# Nanobody changes at the surface of an AAA family ATPase

The target is an AAA family ATPase from Actinomycetes, possibly a single domain of it.

Target sequence: MLIWINGAFGSGKTTLTEELKRRLPDALVFDPEWIGFVLRGIVPVPTGNFQDLGLWRRQVISLAVGLVEEYPGRTVIAPMTLVNPRYSQEILGGLRRAGVPLHHVFLKVSAGELERRIAARVFHPGDPERDEAARRWCRERVPECVAAVASLPGDTLVMDGERPTRDLADEVVARVGRFG

Starting nanobody, numbered sequentially like the target: QVQLVESGGGVVQPGRSLRLSCAASGSTSGIYEMGWYRQAPGKQRELVASILTDNGNTNYADSVKGRFTISRDNSKNTMYLQMNSLKPEDTAVYYCYAADAIYGRDFGGGAIIYWGQGTQVTVSS

Here is the predicted structure of the unmutated complex.
């Protein structure tokens, strides 16, 4: 099965993934950003967002399906912000059509809390100008990520991402353990 | 901060050539891609050409393929657009851009894009 951990930048996707991996030590962590980094080294991405590449979306589906098929009985955990409705439908729908048992988790965090978490974060140690540029980039995307909650698929597990990570992980394990 | 300054625009007759330059300055070490967009009056910006800073791989809009060549000076943070066989439909403001990646978890494919102020290219008789 595959668990997609979705949410805004700063919503706690990485922290929840680390806790889930600790509880499910045989789980495979698949970070779709790594496919994007590979593609950035091969083809230009003039929009600045590799999610806009159909190739990225196809390769994310292909690798996720391959992991589920080649490593049966292992849970795949994919932490990724995926808030564009068309891309979300393409990727998550593609996984379902391929027969992947899919759990879509969305970490809901208020705009104010996201802004506080972004402000406290260091992206580029030793380069304060680039670091502030990264924080500004994230802040500009907060409204889109918050607005995405209204259009989530009905089978999405929407959780309060401001709760302790252990409680979030308990809820995820309980949900996926019931369906296996 | 990254600053981009375009030059080389002008007014030319159809069939002639121009060479645009884009000089990058500031904190450029994270720049992985540079390129050109253009915007004609009343139209949206459209990609013209782009180049990867590491291996020189390029991309061109279909409308300019075979006529335009993007290149980069190895010793400078300067990018060029050689525009041959210019047509009236190439008339636009041309904008240089540079992309700086945001790396780390929780970033869903985004990059910081820097823009120049633009240089006018006009192709008319």
């Amino acid at each position: 099965m595959l668990i997609w951990i979705n949410g805004a930048f700063g919503s706690g996707k990485t922290t929840l993934t680390e806790e889930l991996k600790r509880r499910l030590p045989d789980a495979l962590v698949f970070d779709p950003e790594w496919i994007g980094f590979v593609l950035r080294g091969i083809v230009p991405v003039p929009t600045g967002n590799f999610q806009d590449l159909g190739l990225w979306r196809r390769q994310v589906i292909s690798l996720a399906v391959g992991l589920v098929e080649e490593y049966p009985g292992r849970t795949v955990i994919a932490p990724m912000t995926l808030v564009n409705p068309r891309y979300s439908q393409e990727i998550l729908g593609g996984l379902r059509r391929a027969g992947v048992p899919l759990h879509h988790v969305f970490l809901k965090v208020s705009a104010g809390e996201l802004e506080r978490r972004i402000a406290a974060r260091v992206f580029h140690p030793g380069d304060p100008e680039r670091d502030e540029a990264a924080r500004r980039w994230c802040r500009e995307r907060v409204p889109e990520c918050v607005a995405a909650v209204a259009s989530l698929p009905g089978d999405t597990l929407v959780m309060d991402g401001e709760r302790p990570t252990r409680d979030l992980a308990d809820e995820v394990v309980a949900r996926v353990g019931r369906f296996g | 901060q990254v600053q981009l300054v375009e030059s080389g625009g002008g007014v030319v007759q159809p069939g002639r050539s121009l060479r645009l330059s884009c000089a990058a300055s500031g904190s450029t070490s994270g720049i992985y891609e540079m390129g050109w967009y253009r915007q004609a009056p009343g139209k949206q910006r459209e990609l013209v050409a782009s180049i990867l800073t590491d291996n020189g791989n390029t991309n061109y809009a279909d409308s300019v393929k075979g006529r335009f060549t993007i290149s980069r000076d190895n010793s400078k943070n300067t990018m060029y657009l050689q525009m041959n066989s210019l047509k009236p439909e190439d008339t636009a403001v041309y904008y240089c851009y540079a992309a700086d990646a945001i790396y780390g978890r929780d970033f869903g494919g985004g990059a910081i894009i820097y823009w120049g102020q633009g240089t006018q290219v006009t192709v008319s008789s």

All structures and outcomes here are predictions, with no laboratory measurement behind them.

## The CDRs and the target's G41–P44 and R130

Problem: Binder L52 lies against target G41–P44, A101 hydrogen-bonds to target R130 through its backbone, and I102 packs against target A134 and W137. What does L52T+A101T+I102A do?

Solution: The calculation disfavors this candidate and finds no reliable pose. Shortening two hydrophobic side chains may cost packing, though no change is isolated.

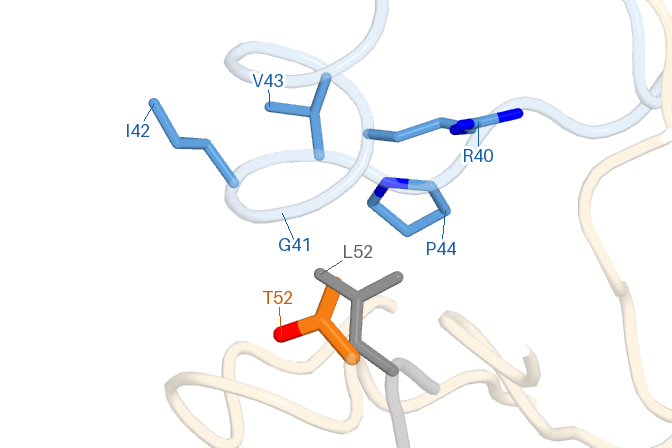
L52T near target R40–P44, with the old side chain gray, the new one orange and target residues blue. The close-ups each come from a single predicted structure, whose polar contacts are dashed; the text goes by what most predictions agree on, which may be fewer bonds.

Problem: Binder Y32 packs and hydrogen-bonds with target R40. With L52 and A101 placed as before, how does Y32R+L52K+A101S fare?

Solution: The modelled interface deteriorates, leaving the pose uncertain. Two new positive charges near target R40 could be repelled, and lysine probably replaces leucine's packing poorly.

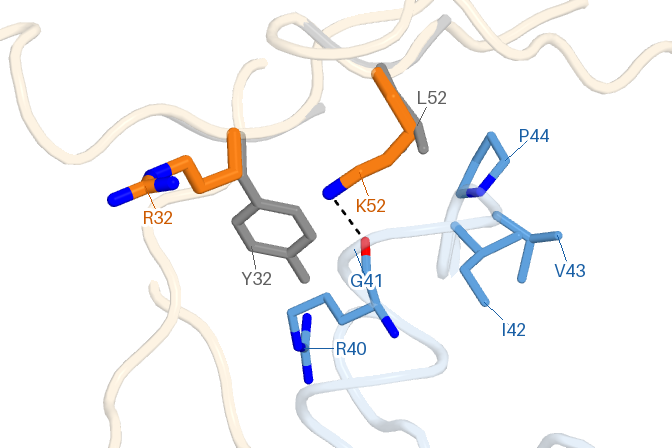
L52K and Y32R beside target R40–P44.

Problem: Binder D100, in CDR3, forms a salt bridge with target R130. What follows from D100G?

Solution: It is disfavored, with no dependable placement of the nanobody. Glycine removes the charge pair and may loosen the loop, so aspartate appears useful here.

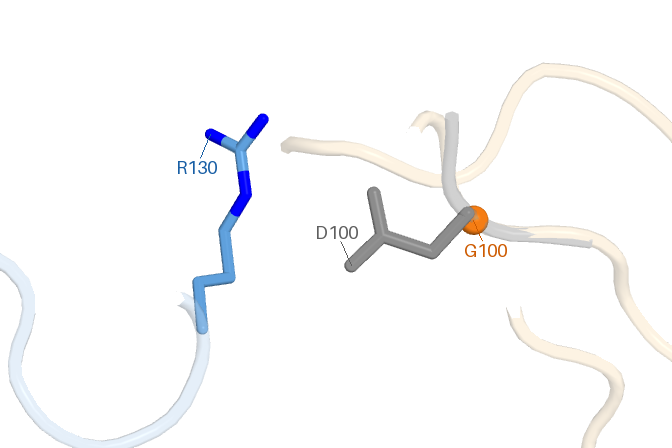
D100G beside target R130.

## CDR3 and neighboring positions

Problem: Binder Y97 rests on target P46, while D106 forms salt bridges with target K13 and R121 and hydrogen-bonds to T14. What is the effect of Y97F+D106E?

Solution: Conservative as the pair is, the modelled interface deteriorates and no convincing pose emerges. Glutamate may be too long for that polar network, or the tyrosine hydroxyl may matter.

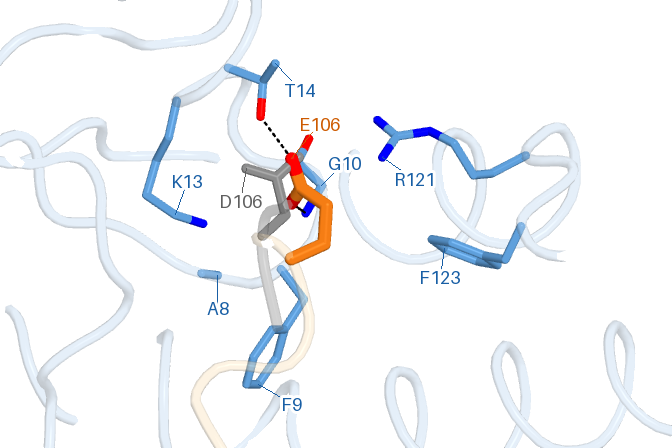
D106E near target K13, T14 and R121.

Problem: Binder T58 only grazes target P44. F107 packs against target F123, W137 and C138, and its backbone bonds to target E33. How does T58V+F107K compare?

Solution: The calculation disfavors it and cannot settle on a pose. Putting a charge in place of a ring among hydrophobic neighbors is the likelier cause.

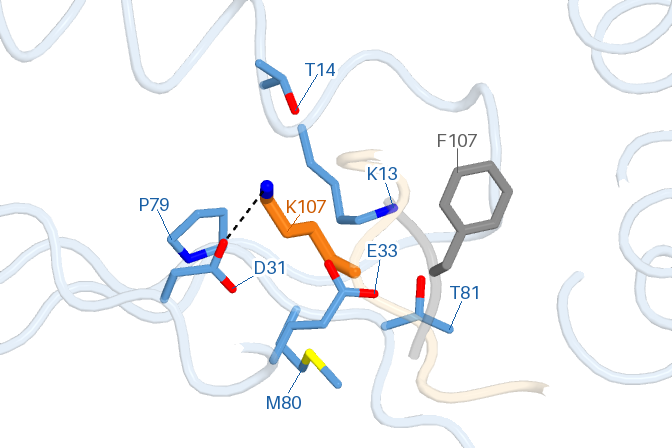
F107K near target K13, D31, E33 and M80.

Problem: Binder S27 brushes target E129, Y97 lies on target P46, and D100 pairs with target R130. What comes of S27I+Y97D+D100F?

Solution: This candidate is disfavored too, without a trustworthy pose. It gives up both a ring against proline and the salt bridge, and either loss could be responsible.

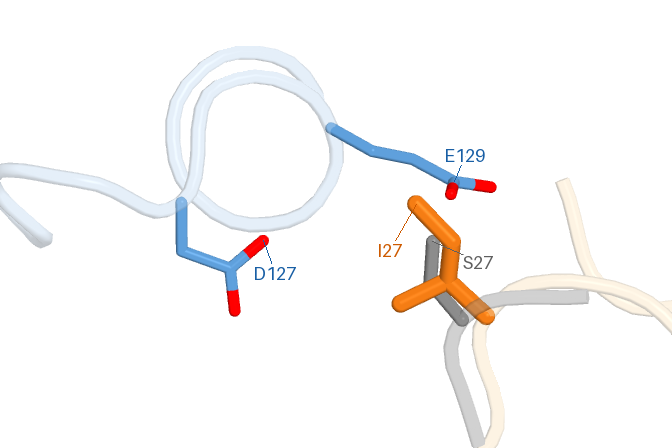
S27I near target D127 and E129.

Problem: Binder A101 reaches target R130 through a backbone hydrogen bond. What does A101V do alone?

Solution: The calculation is about indifferent, so the starting nanobody remains the working design. Valine only skims target R40, H124 and R130, while binder I112 gains packing on target A134. The gain may offset the lost bond.

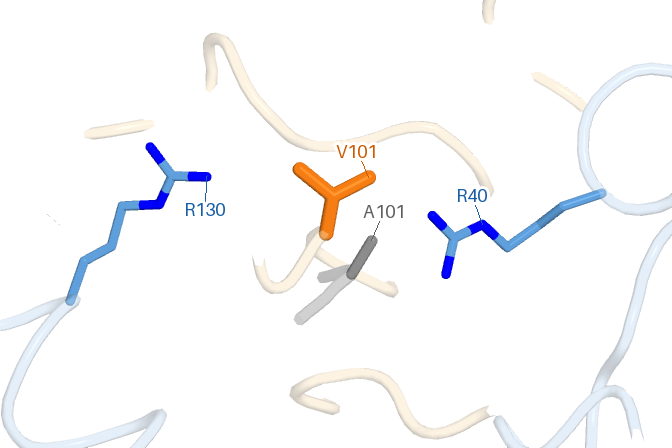
A101V near target R40 and R130.

Problem: Binder G104 makes only glancing contact with target E33. How does G104A fare?

Solution: The modelled interface deteriorates, and the pose becomes unreliable. So faint a contact does not explain this; the loop may need a backbone shape that glycine adopts more easily.

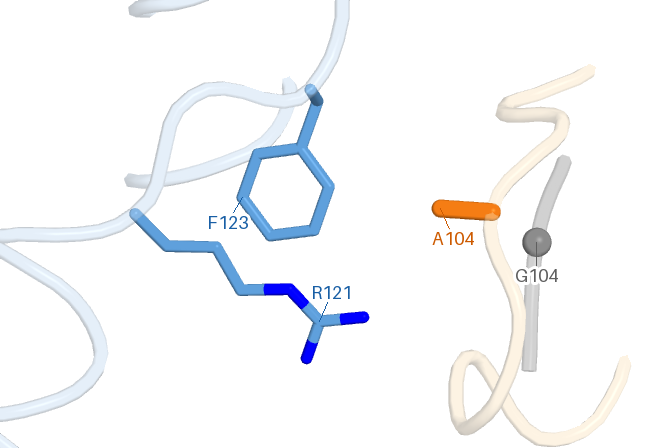
G104A near target R121 and F123.

Problem: Binder Y32 and the backbone of G110 both hydrogen-bond to target R40, and S50 sits against target P44. What happens with Y32R+S50E+G110D?

Solution: The trio is disfavored, and no firm pose results. Arginine facing arginine, or a carboxylate pressed against proline, could be costly, but the three new charges cannot be judged separately.

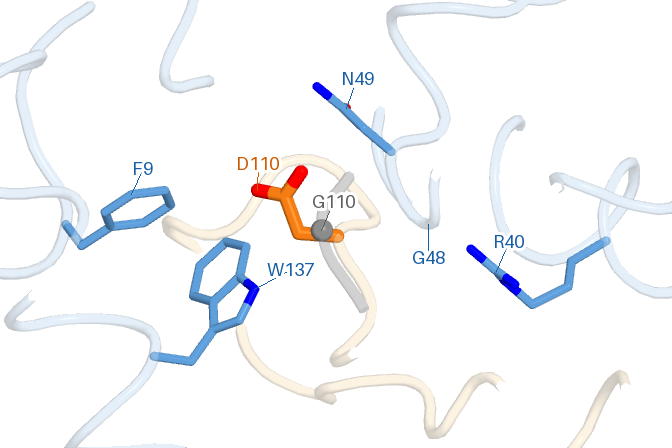
G110D near target R40, G48, N49 and W137.

Problem: Binder A99 has no lasting target contact, while F107 lies against target F123, W137 and C138. What does A99Q+F107M bring?

Solution: The calculation strongly favors this candidate, which becomes the working design. Q99 hydrogen-bonds to the backbone of target V45 and P46. M107 retains all three packing partners and the backbone bond to target E33. Glutamine's reach and methionine's flexible hydrophobic chain may both help.

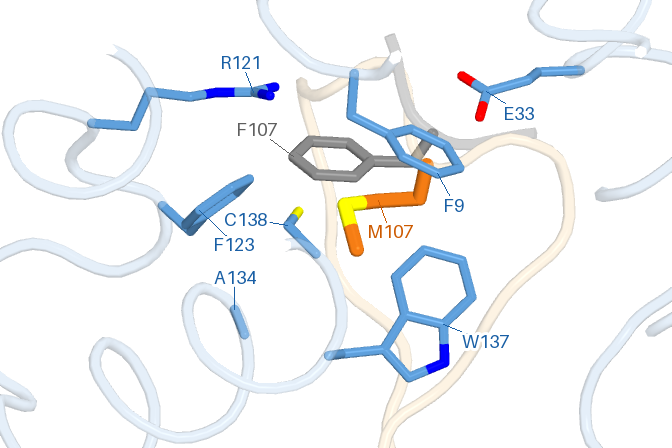
F107M among target E33, F123, W137 and C138.

Problem: Binder S50 touches target P44, I112 touches target A133, and M107 sits against target F123, W137 and C138. How does S50N+M107D+I112V compare?

Solution: The modelled interface deteriorates sharply. N50 and V112 keep their partners, but D107 loses the hydrophobic contacts and lies near the like-charged target E33. Binder Y37's packing on target P46 and G108's backbone bond to target E33 also disappear. Repulsion and lost packing at 107 are the likeliest explanation.

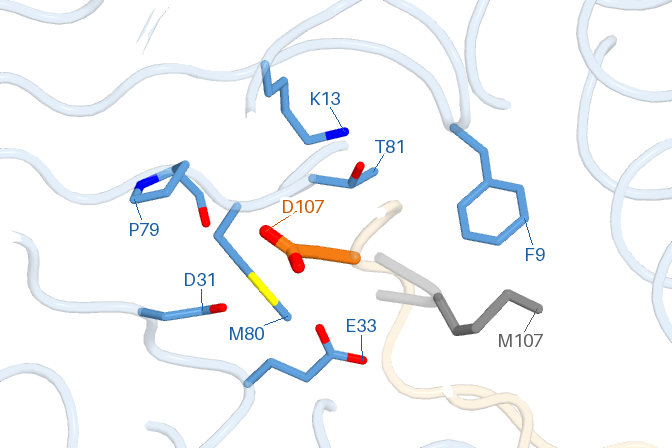
M107D near target K13, D31, E33 and M80.

## CDR1, CDR2 and the target's R40–P46 stretch

Problem: Binder L52 covers target G41–P44, and G110 bonds through its backbone to target R40. What does L52R+G110L do?

Solution: It is heavily disfavored, with no credible pose. Every candidate replacing L52 with a polar or charged residue has lost ground, suggesting that this patch prefers a hydrophobic partner, though other changes always came along.

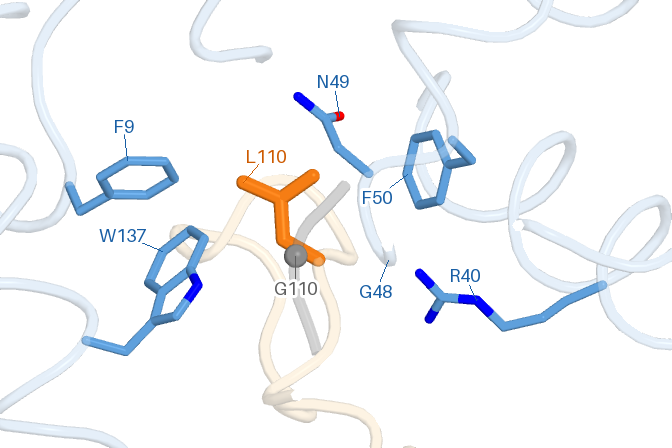
G110L near target R40, N49, F50 and W137.

Problem: Binder N59, in CDR2, packs against target P44. What is the effect of N59I?

Solution: The modelled interface improves, and I59 joins the working design. Isoleucine touches both target P44 and P46. Proline rings offer nonpolar surface, which a branched hydrocarbon probably covers better than an amide.

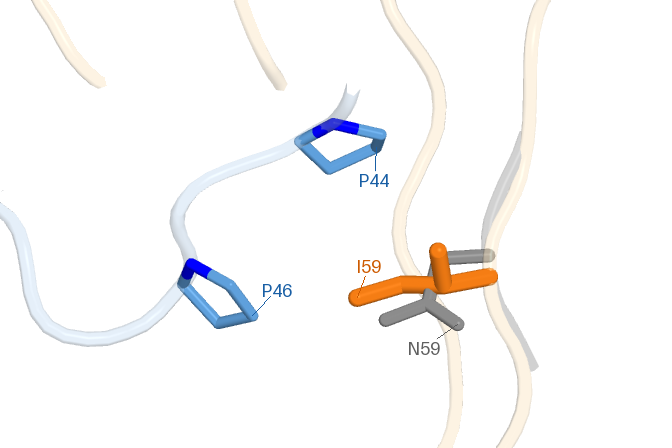
N59I beside target P44 and P46.

Problem: Binder E33 packs against target P44 and V45 and hydrogen-bonds to the V45 backbone. How does the binder change E33D fare?

Solution: The calculation disfavors it. Aspartate keeps the bond and the P44 contact but no longer packs on V45, so glutamate's extra methylene seems to count. Elsewhere, binder Q1 trades packing on target E129 for a backbone hydrogen bond.

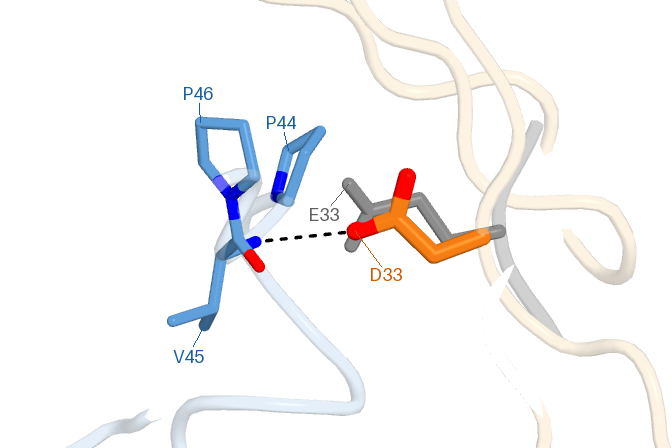
Binder E33D beside target P44–P46.

## Around the target's H124 and W137

Problem: Binder Y32 and G110 both contact target R40, and Y103 rests against target H124. What follows from Y32E+Y103R+G110Q?

Solution: This candidate is favored, and all three changes enter the working design. E32 has no persistent target contact, R103 lies against target F37, and Q110 packs on target N49 and W137 while hydrogen-bonding to R141.

Binder Q99 gains a bond to target R40, and R105 and I112 gain packing on target F123 and W137, respectively. Binder Q1 and D100 lose packing on target E129 and R130. Glutamine's ability both to pack and to bond may suit position 110, but the credit cannot be divided.

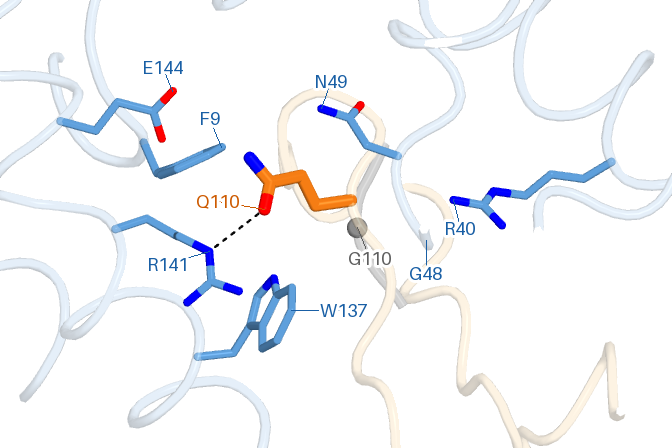
G110Q near target N49, W137 and R141.

Problem: In the working design, binder I102 now packs against target H124. What does I102D do?

Solution: The modelled interface is essentially unchanged, and I102 stays. Aspartate hydrogen-bonds to target H124, apparently an even trade for the packing.

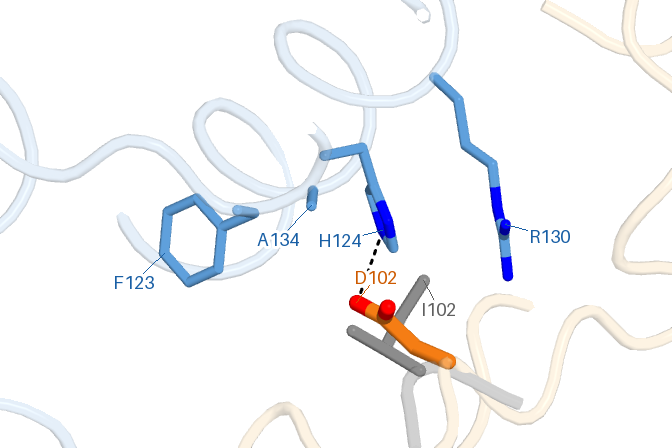
I102D near target F123, H124 and R130.

## What this target wants

The best design carries Y32E+N59I+A99Q+Y103R+F107M+G110Q. The calculation favors it far above the start and models its interface with confidence.

Final sequence: QVQLVESGGGVVQPGRSLRLSCAASGSTSGIEEMGWYRQAPGKQRELVASILTDNGNTIYADSVKGRFTISRDNSKNTMYLQMNSLKPEDTAVYYCYAQDAIRGRDMGGQAIIYWGQGTQVTVSS

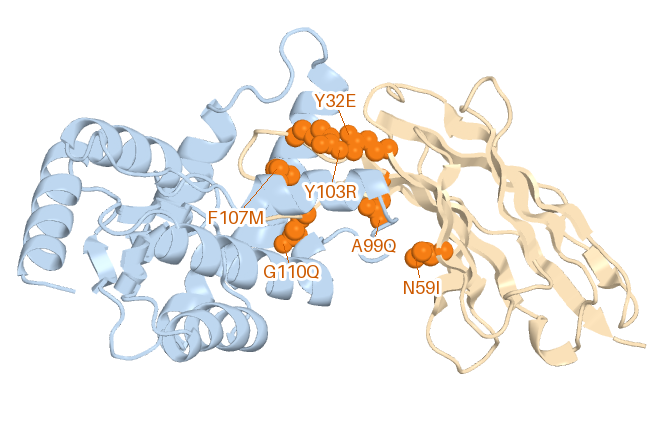
The final complex, with the target pale blue, the binder pale orange and side chains differing from the start as orange spheres.

Along target G41–P46, the predictions favor nonpolar cover from binder L52, I59 and Y97, with side chains long enough to reach the exposed backbone, as binder E33 and Q99 do. The preferences for isoleucine at 59 and glutamate at 33 rest on single changes.

In CDR3, they favor an uncharged, hydrophobic residue at 107 against target W137 and C138, aspartate at 100 for target R130, and glycine at 104. Binder D106 pairs with target K13, and Q110 reaches target W137 and R141, though neither position was changed alone. Positions 101 and 102 tolerate valine and aspartate, respectively.

The predictions argue against shortening binder E33, removing the D100 side chain or enlarging G104. Less certainly, because the evidence comes from combined changes, they discourage a charge at 107, polar or charged residues at 52, and arginine at 32 facing target R40.